Student: What surface does this 74-residue minibinder cover? Its target is MlaB, a STAS-domain component of the Mla transporter from Piscirickettsiaceae.

Target: MRSPRKTMASEPVRNQLAQVADRLYVSGPLTLETVPSLYAALQNLSPPLRRVDLQAVERVDSSALAWLLALCPLAGGGSPTFENPPENLRTLARLYELDFLRFSPSEPAS

Starting binder: MLSAEELIQILKIHLNMLRKNSKLLTKKQKYMLAGGGYLEAYQAAEGLSEEERKKVKEELDKEVEEYMEEIDAQ

Co-folded model of the target and the binder:
Amino acid sequence: MRSPRKTMASEPVRNQLAQVADRLYVSGPLTLETVPSLYAALQNLSPPLRRVDLQAVERVDSSALAWLLALCPLAGGGSPTFENPPENLRTLARLYELDFLRFSPSEPAS
Amino acid sequence: MLSAEELIQILKIHLNMLRKNSKLLTKKQKYMLAGGGYLEAYQAAEGLSEEERKKVKEELDKEVEEYMEEIDAQ
Repeated sequence: MRSPRKTMASEPVRNQLAQVADRLYVSGPLTLETVPSLYAALQNLSPPLRRVDLQAVERVDSSALAWLLALCPLAGGGSPTFENPPENLRTLARLYELDFLRFSPSEPAS
Repeated sequence: MLSAEELIQILKIHLNMLRKNSKLLTKKQKYMLAGGGYLEAYQAAEGLSEEERKKVKEELDKEVEEYMEEIDAQ
């Protein structure tokens, strides 16, 4: 049984990033509203990041592309492998001609 | 809802991400990504008053123009 109380004003912002070894799991929106905080959060990661799993990403806009670019220096050169991106993120990357971003091939449905 | 000041700061952060990664980007890609960030910040201002939207537009224009001058000088 618990009894601690906290003031109403101090609940922490939910973490959209989780790192396990050289793999980063990303969840939630990657939009103009969230990317600034996600950019600040990169300093808490431990390079190298070789794989970035985007399966839990909900919404994206062009800010997402800027954030994926900011991950590239953490890969130790080049681009990490971006896995399971939403289809519109692939489309945005193609529209902006960002072909150096490494997206893994789509996997077939079972 | 984002305030006018928050939207302006968001574009500044967006452009800083492009500056930090300038070696990865061509001039054309810098223009396109800066334009995308500008458009998204301006569209997010639709819920603000007309006075605030005018202020936002003026500041977003200034930030993008300064960035485009930087990349034109490279």

Tutor: It covers a largely hydrophobic patch of helices and loops, including the target's P36, Y39, A66, L69, Y96 and L98, edged by polar D61, S62 and E97. Two binder helices supply most of the contacts. Every structure here is a computed model, and every outcome a prediction drawn from one.

Student: Each round mutates the incumbent, the best design so far. What does E40I do? Binder E40 hydrogen-bonds to the target's S62, backbone included, beside the like charge of D61.

Tutor: Predicted affinity falls sharply, and no reliable complex emerges. Isoleucine removes the repulsion, but its side chain cannot hydrogen-bond, which probably matters more at this polar edge.

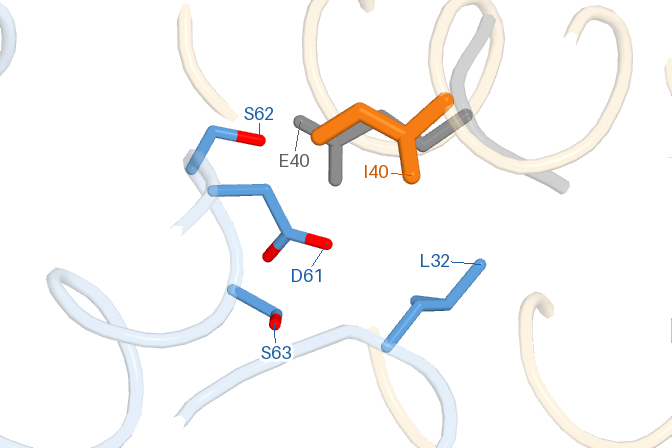
E40I near target D61 and S62, with the old side chain gray, the new one orange and target residues blue. Here and below, any dashes link polar atoms that lie close in one sampled model; a bond that most other predictions lack is treated as absent in the text.

Student: And I10S with L33N? Binder I10 rests on the target's L32 and P36, and L33 on its L65, Y96 and L98.

Tutor: The pair is predicted to bind far worse, with no dependable pose. Both mutations put polar groups against greasy surfaces, a likely cost, though their shares cannot be separated.

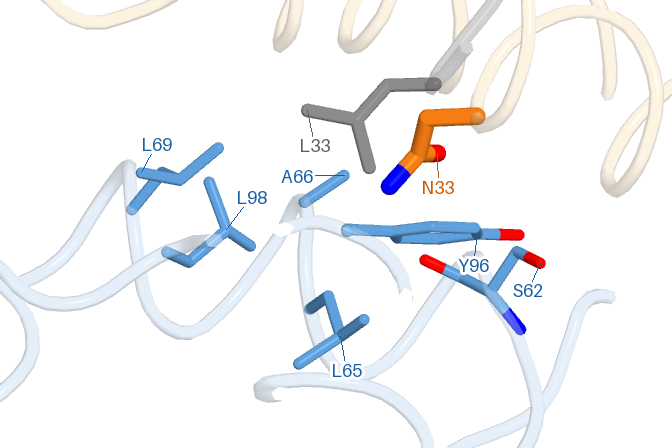
L33N among target L65, Y96 and L98.

Student: What about L2R, Q29E and E40I together? L2 touches target E33, Q29 meets L98 and hydrogen-bonds to the E97 backbone, and E40 holds S62.

Tutor: This is far inferior by the score, and its placement is uncertain. E40I does that alone, so we learn little about the other two.

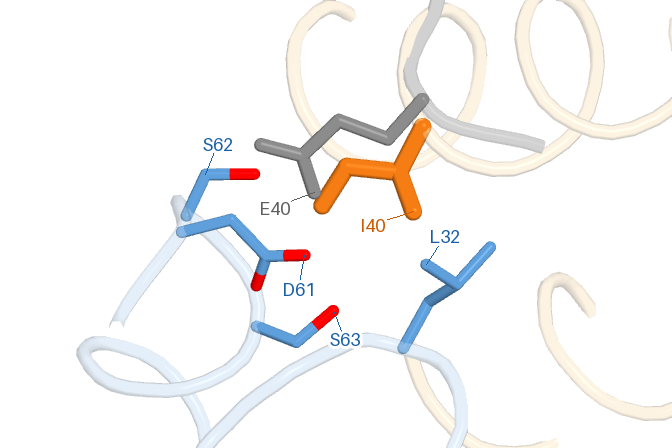
E40I, overlaid on the earlier pose, near target D61 and S62.

Student: Suppose that same S62-bonding glutamate is shortened, with E40D?

Tutor: Predicted affinity rises, making this the incumbent. D40 keeps the hydrogen bonds, still beside D61. Binder G36 and G37 gain backbone hydrogen bonds to S62, and M32 reaches target E97. The shorter side chain may let the second helix settle closer.

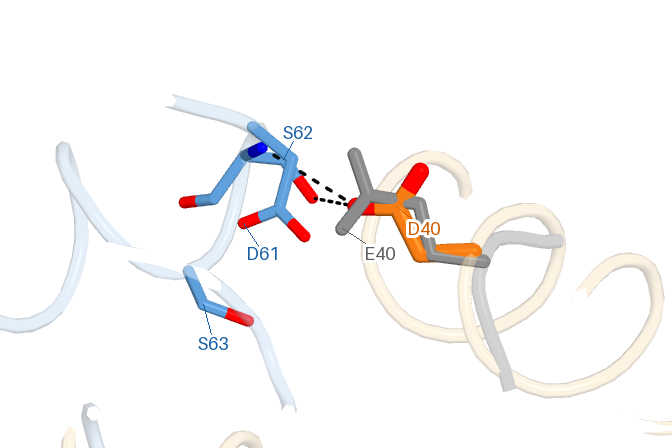
E40D beside target D61, S62 and S63.

Student: Next come L25R and A41V. L25 lies against the target's L69 and F100, while A41 only grazes its L32.

Tutor: They are predicted to weaken binding greatly, leaving no trustworthy pose. A charge in a hydrophobic contact is a plausible cause, but the bulkier valine could contribute.

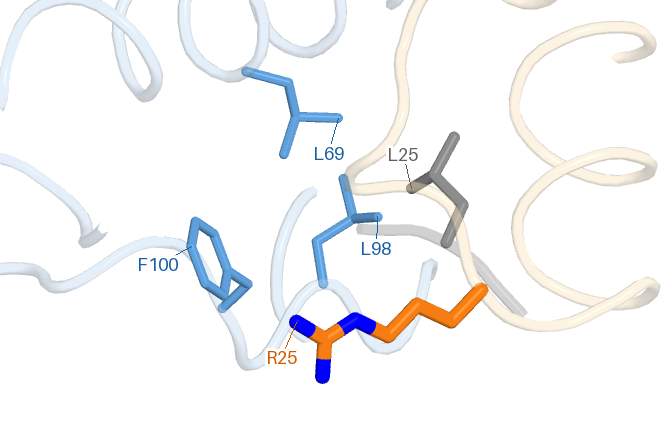
L25R near target L69, L98 and F100.

Student: How does L18F fare? The leucine just brushes target A66 and L69.

Tutor: It is predicted to bind much worse. The ring does settle against both, and binder H14 gains contact with A66 and a hydrogen bond to S63, but G37 loses its bond to S62. The binder may shift unfavorably, though these contacts hardly explain so large a drop.

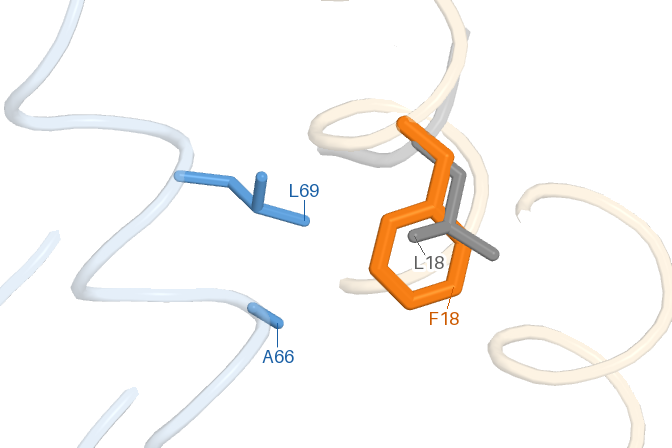
L18F beside target A66 and L69.

Student: What if L33A alone trims the leucine that meets target L65, Y96 and L98?

Tutor: Predicted affinity decreases steeply, and the model cannot place the binder with confidence. Alanine is nonpolar but small, so this site seems to need hydrophobic bulk.

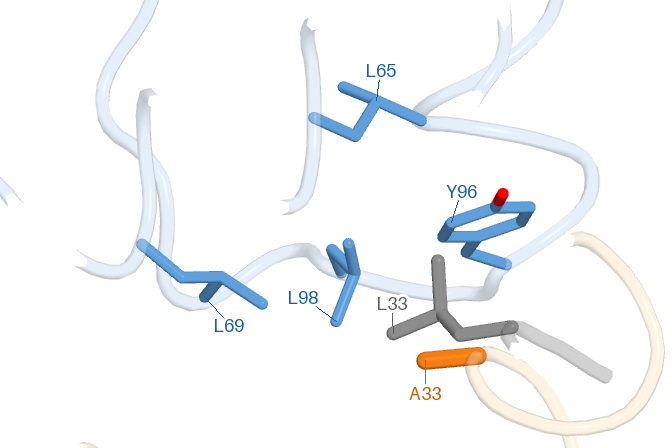
L33A facing target L65, L69, Y96 and L98.

Student: And I13F with Q29T? I13 contacts target P36, and Q29 has its E97 backbone bond and L98 contact.

Tutor: By the score, that is far inferior. F13 adds target Y39, as does binder K20 through a hydrogen bond. T29 keeps L98 but bonds to the Y96 backbone instead. Losing glutamine's reach to E97 may outweigh the gains, though neither mutation is isolated.

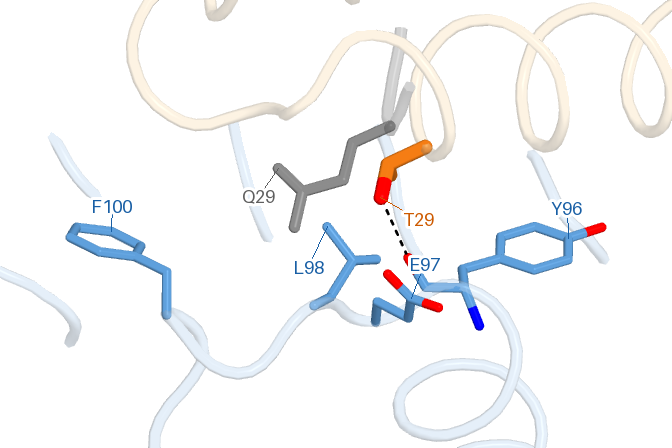
Q29T near target Y96, E97 and L98.

Student: Then K20I and G36A? K20 lightly touches target Y39, and G36 makes a backbone hydrogen bond to S62.

Tutor: Predicted affinity drops a long way. I20 leans on Y39 and A36 on Y96, but positions 36 and 37 both lose their S62 bonds. That loss may be the cost; which mutation causes it is unclear.

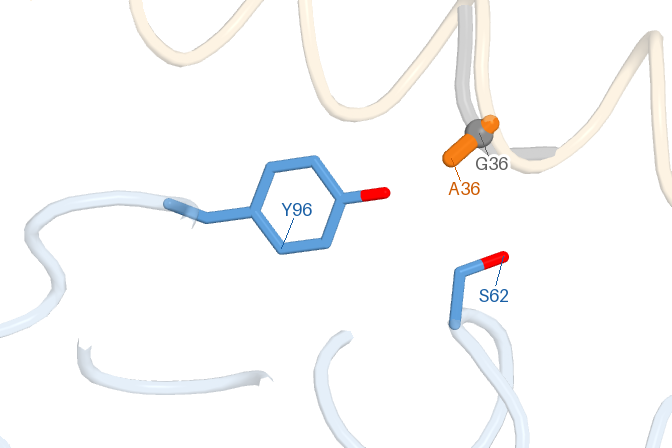
G36A with target S62 and Y96.

Student: What does Q29V do by itself, replacing the glutamine that links to target E97 and L98?

Tutor: It is predicted to weaken binding substantially. Valine retains L98, and binder M32 gains L95, but the E97 backbone bond disappears. As with threonine, a short branched side chain apparently cannot replace that link.

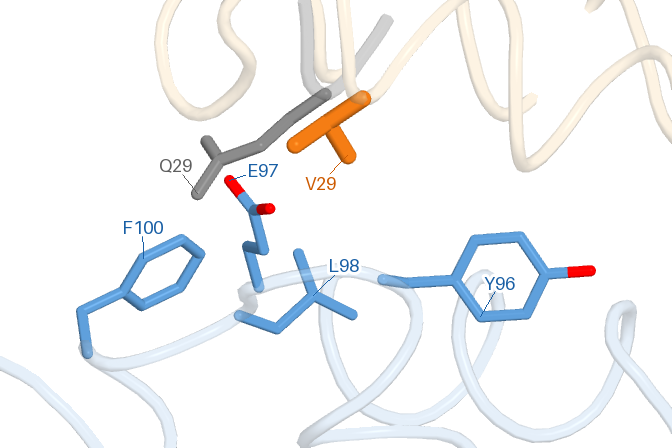
Q29V near target E97, L98 and F100.

Student: Now I10T, I13L and G36A. I10 covers target L32 and P36, I13 touches P36, and G36 bonds to S62.

Tutor: The combination is predicted to bind better and becomes the incumbent. T10 makes only faint contact, L13 spans P36 and Y39, and A36 meets Y96 while keeping its S62 bond. Binder L2 also gains target L32, and H14 gains S62. Broader packing with that bond intact may explain it, but no single mutation earns the credit.

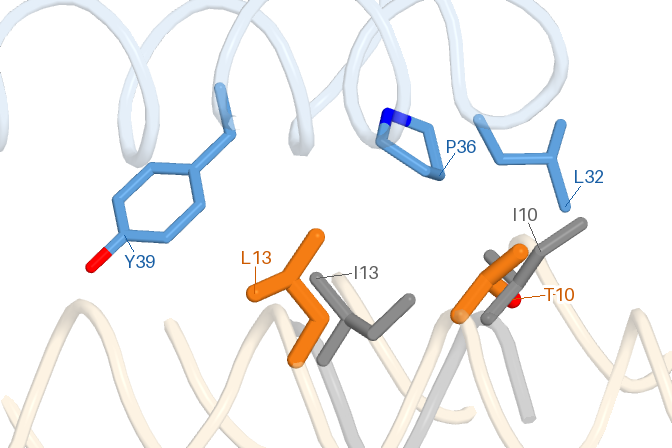
I13L and I10T by target L32, P36 and Y39.

Student: How about L2F and L24V? L2 sits against the target's L32 and E33, and L24 against C72 and F100.

Tutor: Predicted affinity decreases greatly. F2 keeps the same partners, while V24 loses C72. Valine's shorter reach and weaker helix preference could be responsible, though the ring is not cleared.

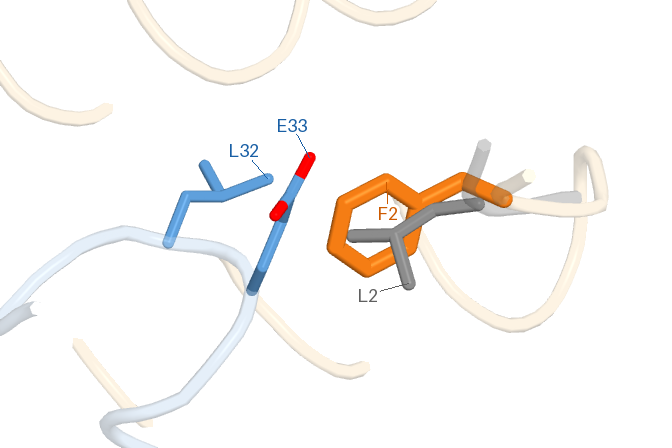
L2F beside target L32 and E33.

Student: And N21L with L25I, where both old residues contact target L69?

Tutor: These are predicted to bind far worse. Both keep L69, and L21 adds A66 and A70. Farther away, binder L2 loses target L32, L13 loses Y39, and H14 moves from S62 to S63. The local gain may come at the price of displacing the first helix.

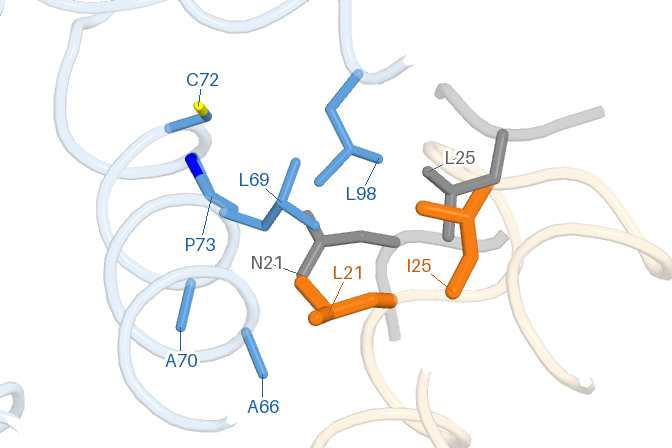
N21L and L25I near target A66, L69 and A70.

Student: What happens with M17I and K28R? M17 touches target V35, Y39 and A66, and K28 forms a salt bridge with E97.

Tutor: They are predicted to strengthen binding, and both carry forward. I17 gives up V35 but keeps Y39 and A66. R28 preserves the salt bridge and also lies along E97, while binder L24 gains L69. Arginine's broad charged group and isoleucine's compact shape could each help.

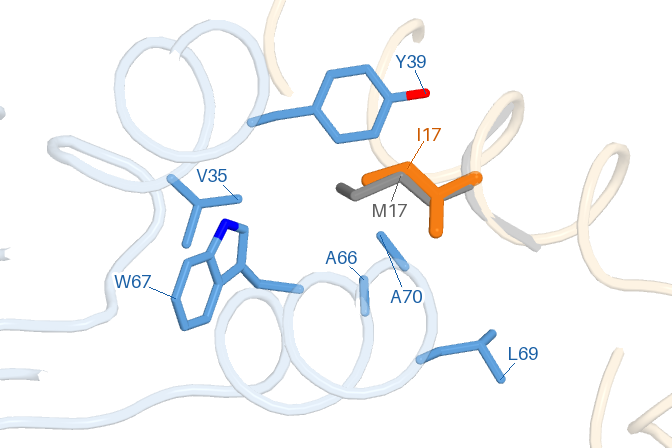
M17I near target V35, Y39 and A66.

Student: Next, I17E and L18Y? I17 nestles against target Y39 and A66, and L18 skims L69.

Tutor: This variant is inferior by the score. E17 trades A66 for A70, and Y18 covers A66 and L69. Binder H14 leaves S62 to hydrogen-bond with Y39, K20 loses the bond it has by now with Y39, and L24 loses L69. A carboxylate probably suits this nonpolar patch poorly, though tyrosine may share the blame.

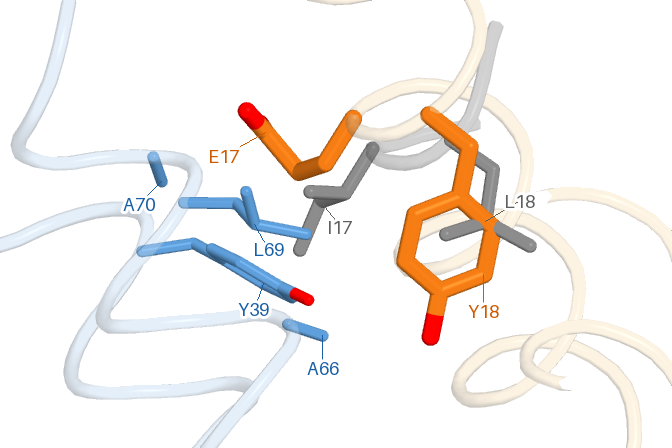
I17E and L18Y by target Y39, A66, L69 and A70.

Student: What of I17K, R28K and A36E? I17 meets target Y39 and A66, R28 pairs with E97, and A36 contacts S62 and Y96.

Tutor: Predicted affinity falls heavily, with no convincing pose. Lysine at 28 serves in earlier incumbents, so suspicion rests more on the new charges at 17 and 36, the latter in a seemingly tight space.

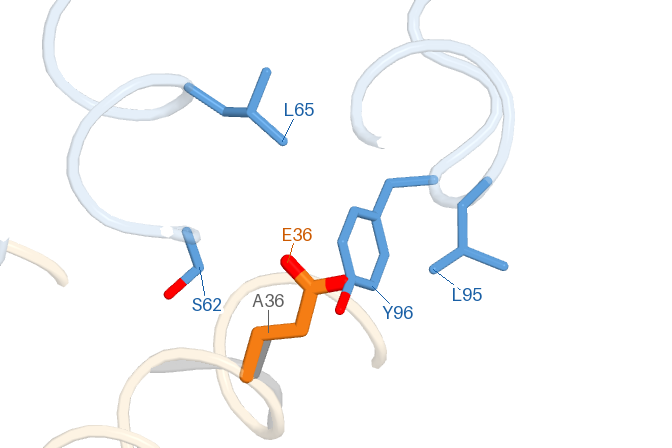
A36E, overlaid on the earlier pose, near target S62, L65 and Y96.

Student: And H14M with L18F? H14 touches target S62, and L18 has only glancing contact with L69.

Tutor: Predicted affinity increases, giving a new incumbent. M14 extends over S62, S63 and A66, F18 covers A66 and L69, and binder T10 firms up against P36. L18F alone is unfavorable in an earlier design, so flexible methionine may accommodate the ring, although the intervening mutations could matter too.

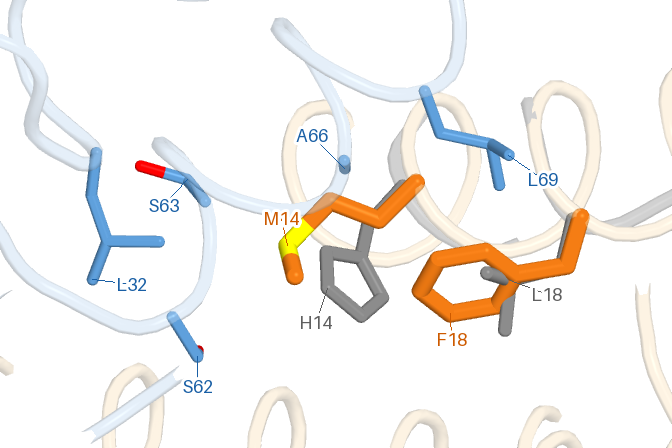
H14M and L18F by target S62, S63, A66 and L69.

Student: What follows from M14I and I17F? M14 spans target S62, S63 and A66, while I17 now touches Y39, A66, L69 and A70.

Tutor: The design is predicted to bind much worse. I14 loses S62 and F17 loses A66. Binder K20 loses its Y39 bond, and N21 and L24 leave L69. The altered shapes may prop the first helix away from the target.

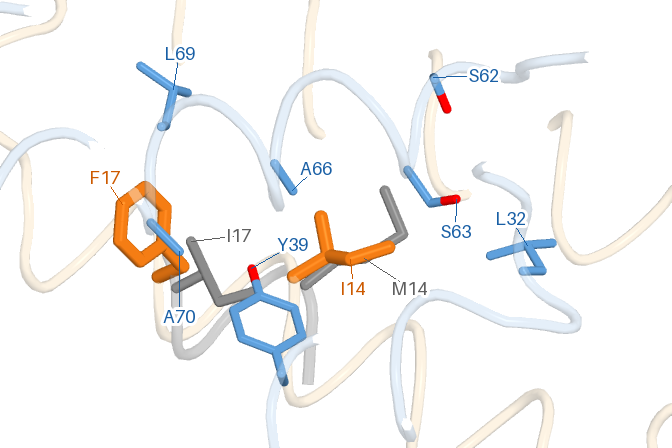
I17F and M14I near target Y39, S62, A66 and L69.

Student: And F18E with D40R? F18 covers target A66 and L69, and D40 bonds to S62 beside D61.

Tutor: Predicted affinity is essentially unchanged, so the incumbent stays. R40 exchanges the S62 bonds for salt bridges with target E33 and D61, and touches L32. E18 scarcely reaches L69, binder L24 and L25 lose it, and M14 loses S62. Better charge pairing may offset poorer packing.

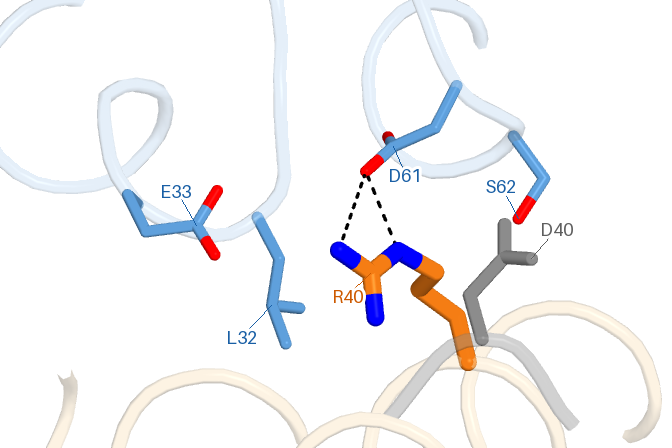
D40R among target L32, E33, D61 and S62.

Student: Which design is best overall?

Tutor: The one carrying I10T, I13L, H14M, M17I, L18F, K28R, G36A and E40D. It is predicted to bind far better than the start, with a confidently modeled interface.

Final binder: MLSAEELIQTLKLMLNIFRKNSKLLTKRQKYMLAGAGYLDAYQAAEGLSEEERKKVKEELDKEVEEYMEEIDAQ

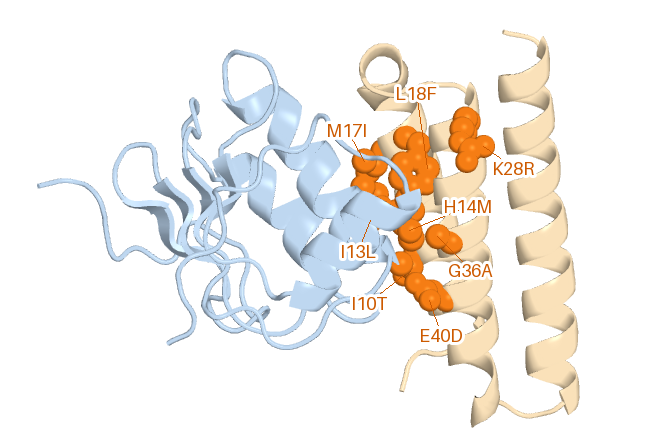
The whole final complex, with the target pale blue, the binder pale orange and side chains that differ from the start as orange spheres.

Student: So what does this target want from a binder?

Tutor: The predictions favor a hydrophobic center with well-placed polar edges. Single mutations give the clearest evidence: binder position 33 wants leucine's bulk against target L65, Y96 and L98, position 29 wants glutamine reaching the E97 backbone, and position 40 wants a polar partner for the D61 and S62 edge. Aspartate beats glutamate there, and arginine remains a possibility.

Combined mutations suggest L13, M14, I17 and F18 across the target's P36, Y39, A66 and L69, with the ring at 18 depending on its surroundings. They also favor keeping N21, L24 and L25 near L69, a positive charge at 28 for E97, and a small residue at 36 whose backbone bonds to S62.

The models disfavor isoleucine at 40, shortening 29 or 33, and probably charges at 17, 25 or 36. Avoid adding local contacts at the expense of those elsewhere, since several variants that do so are predicted to bind worse.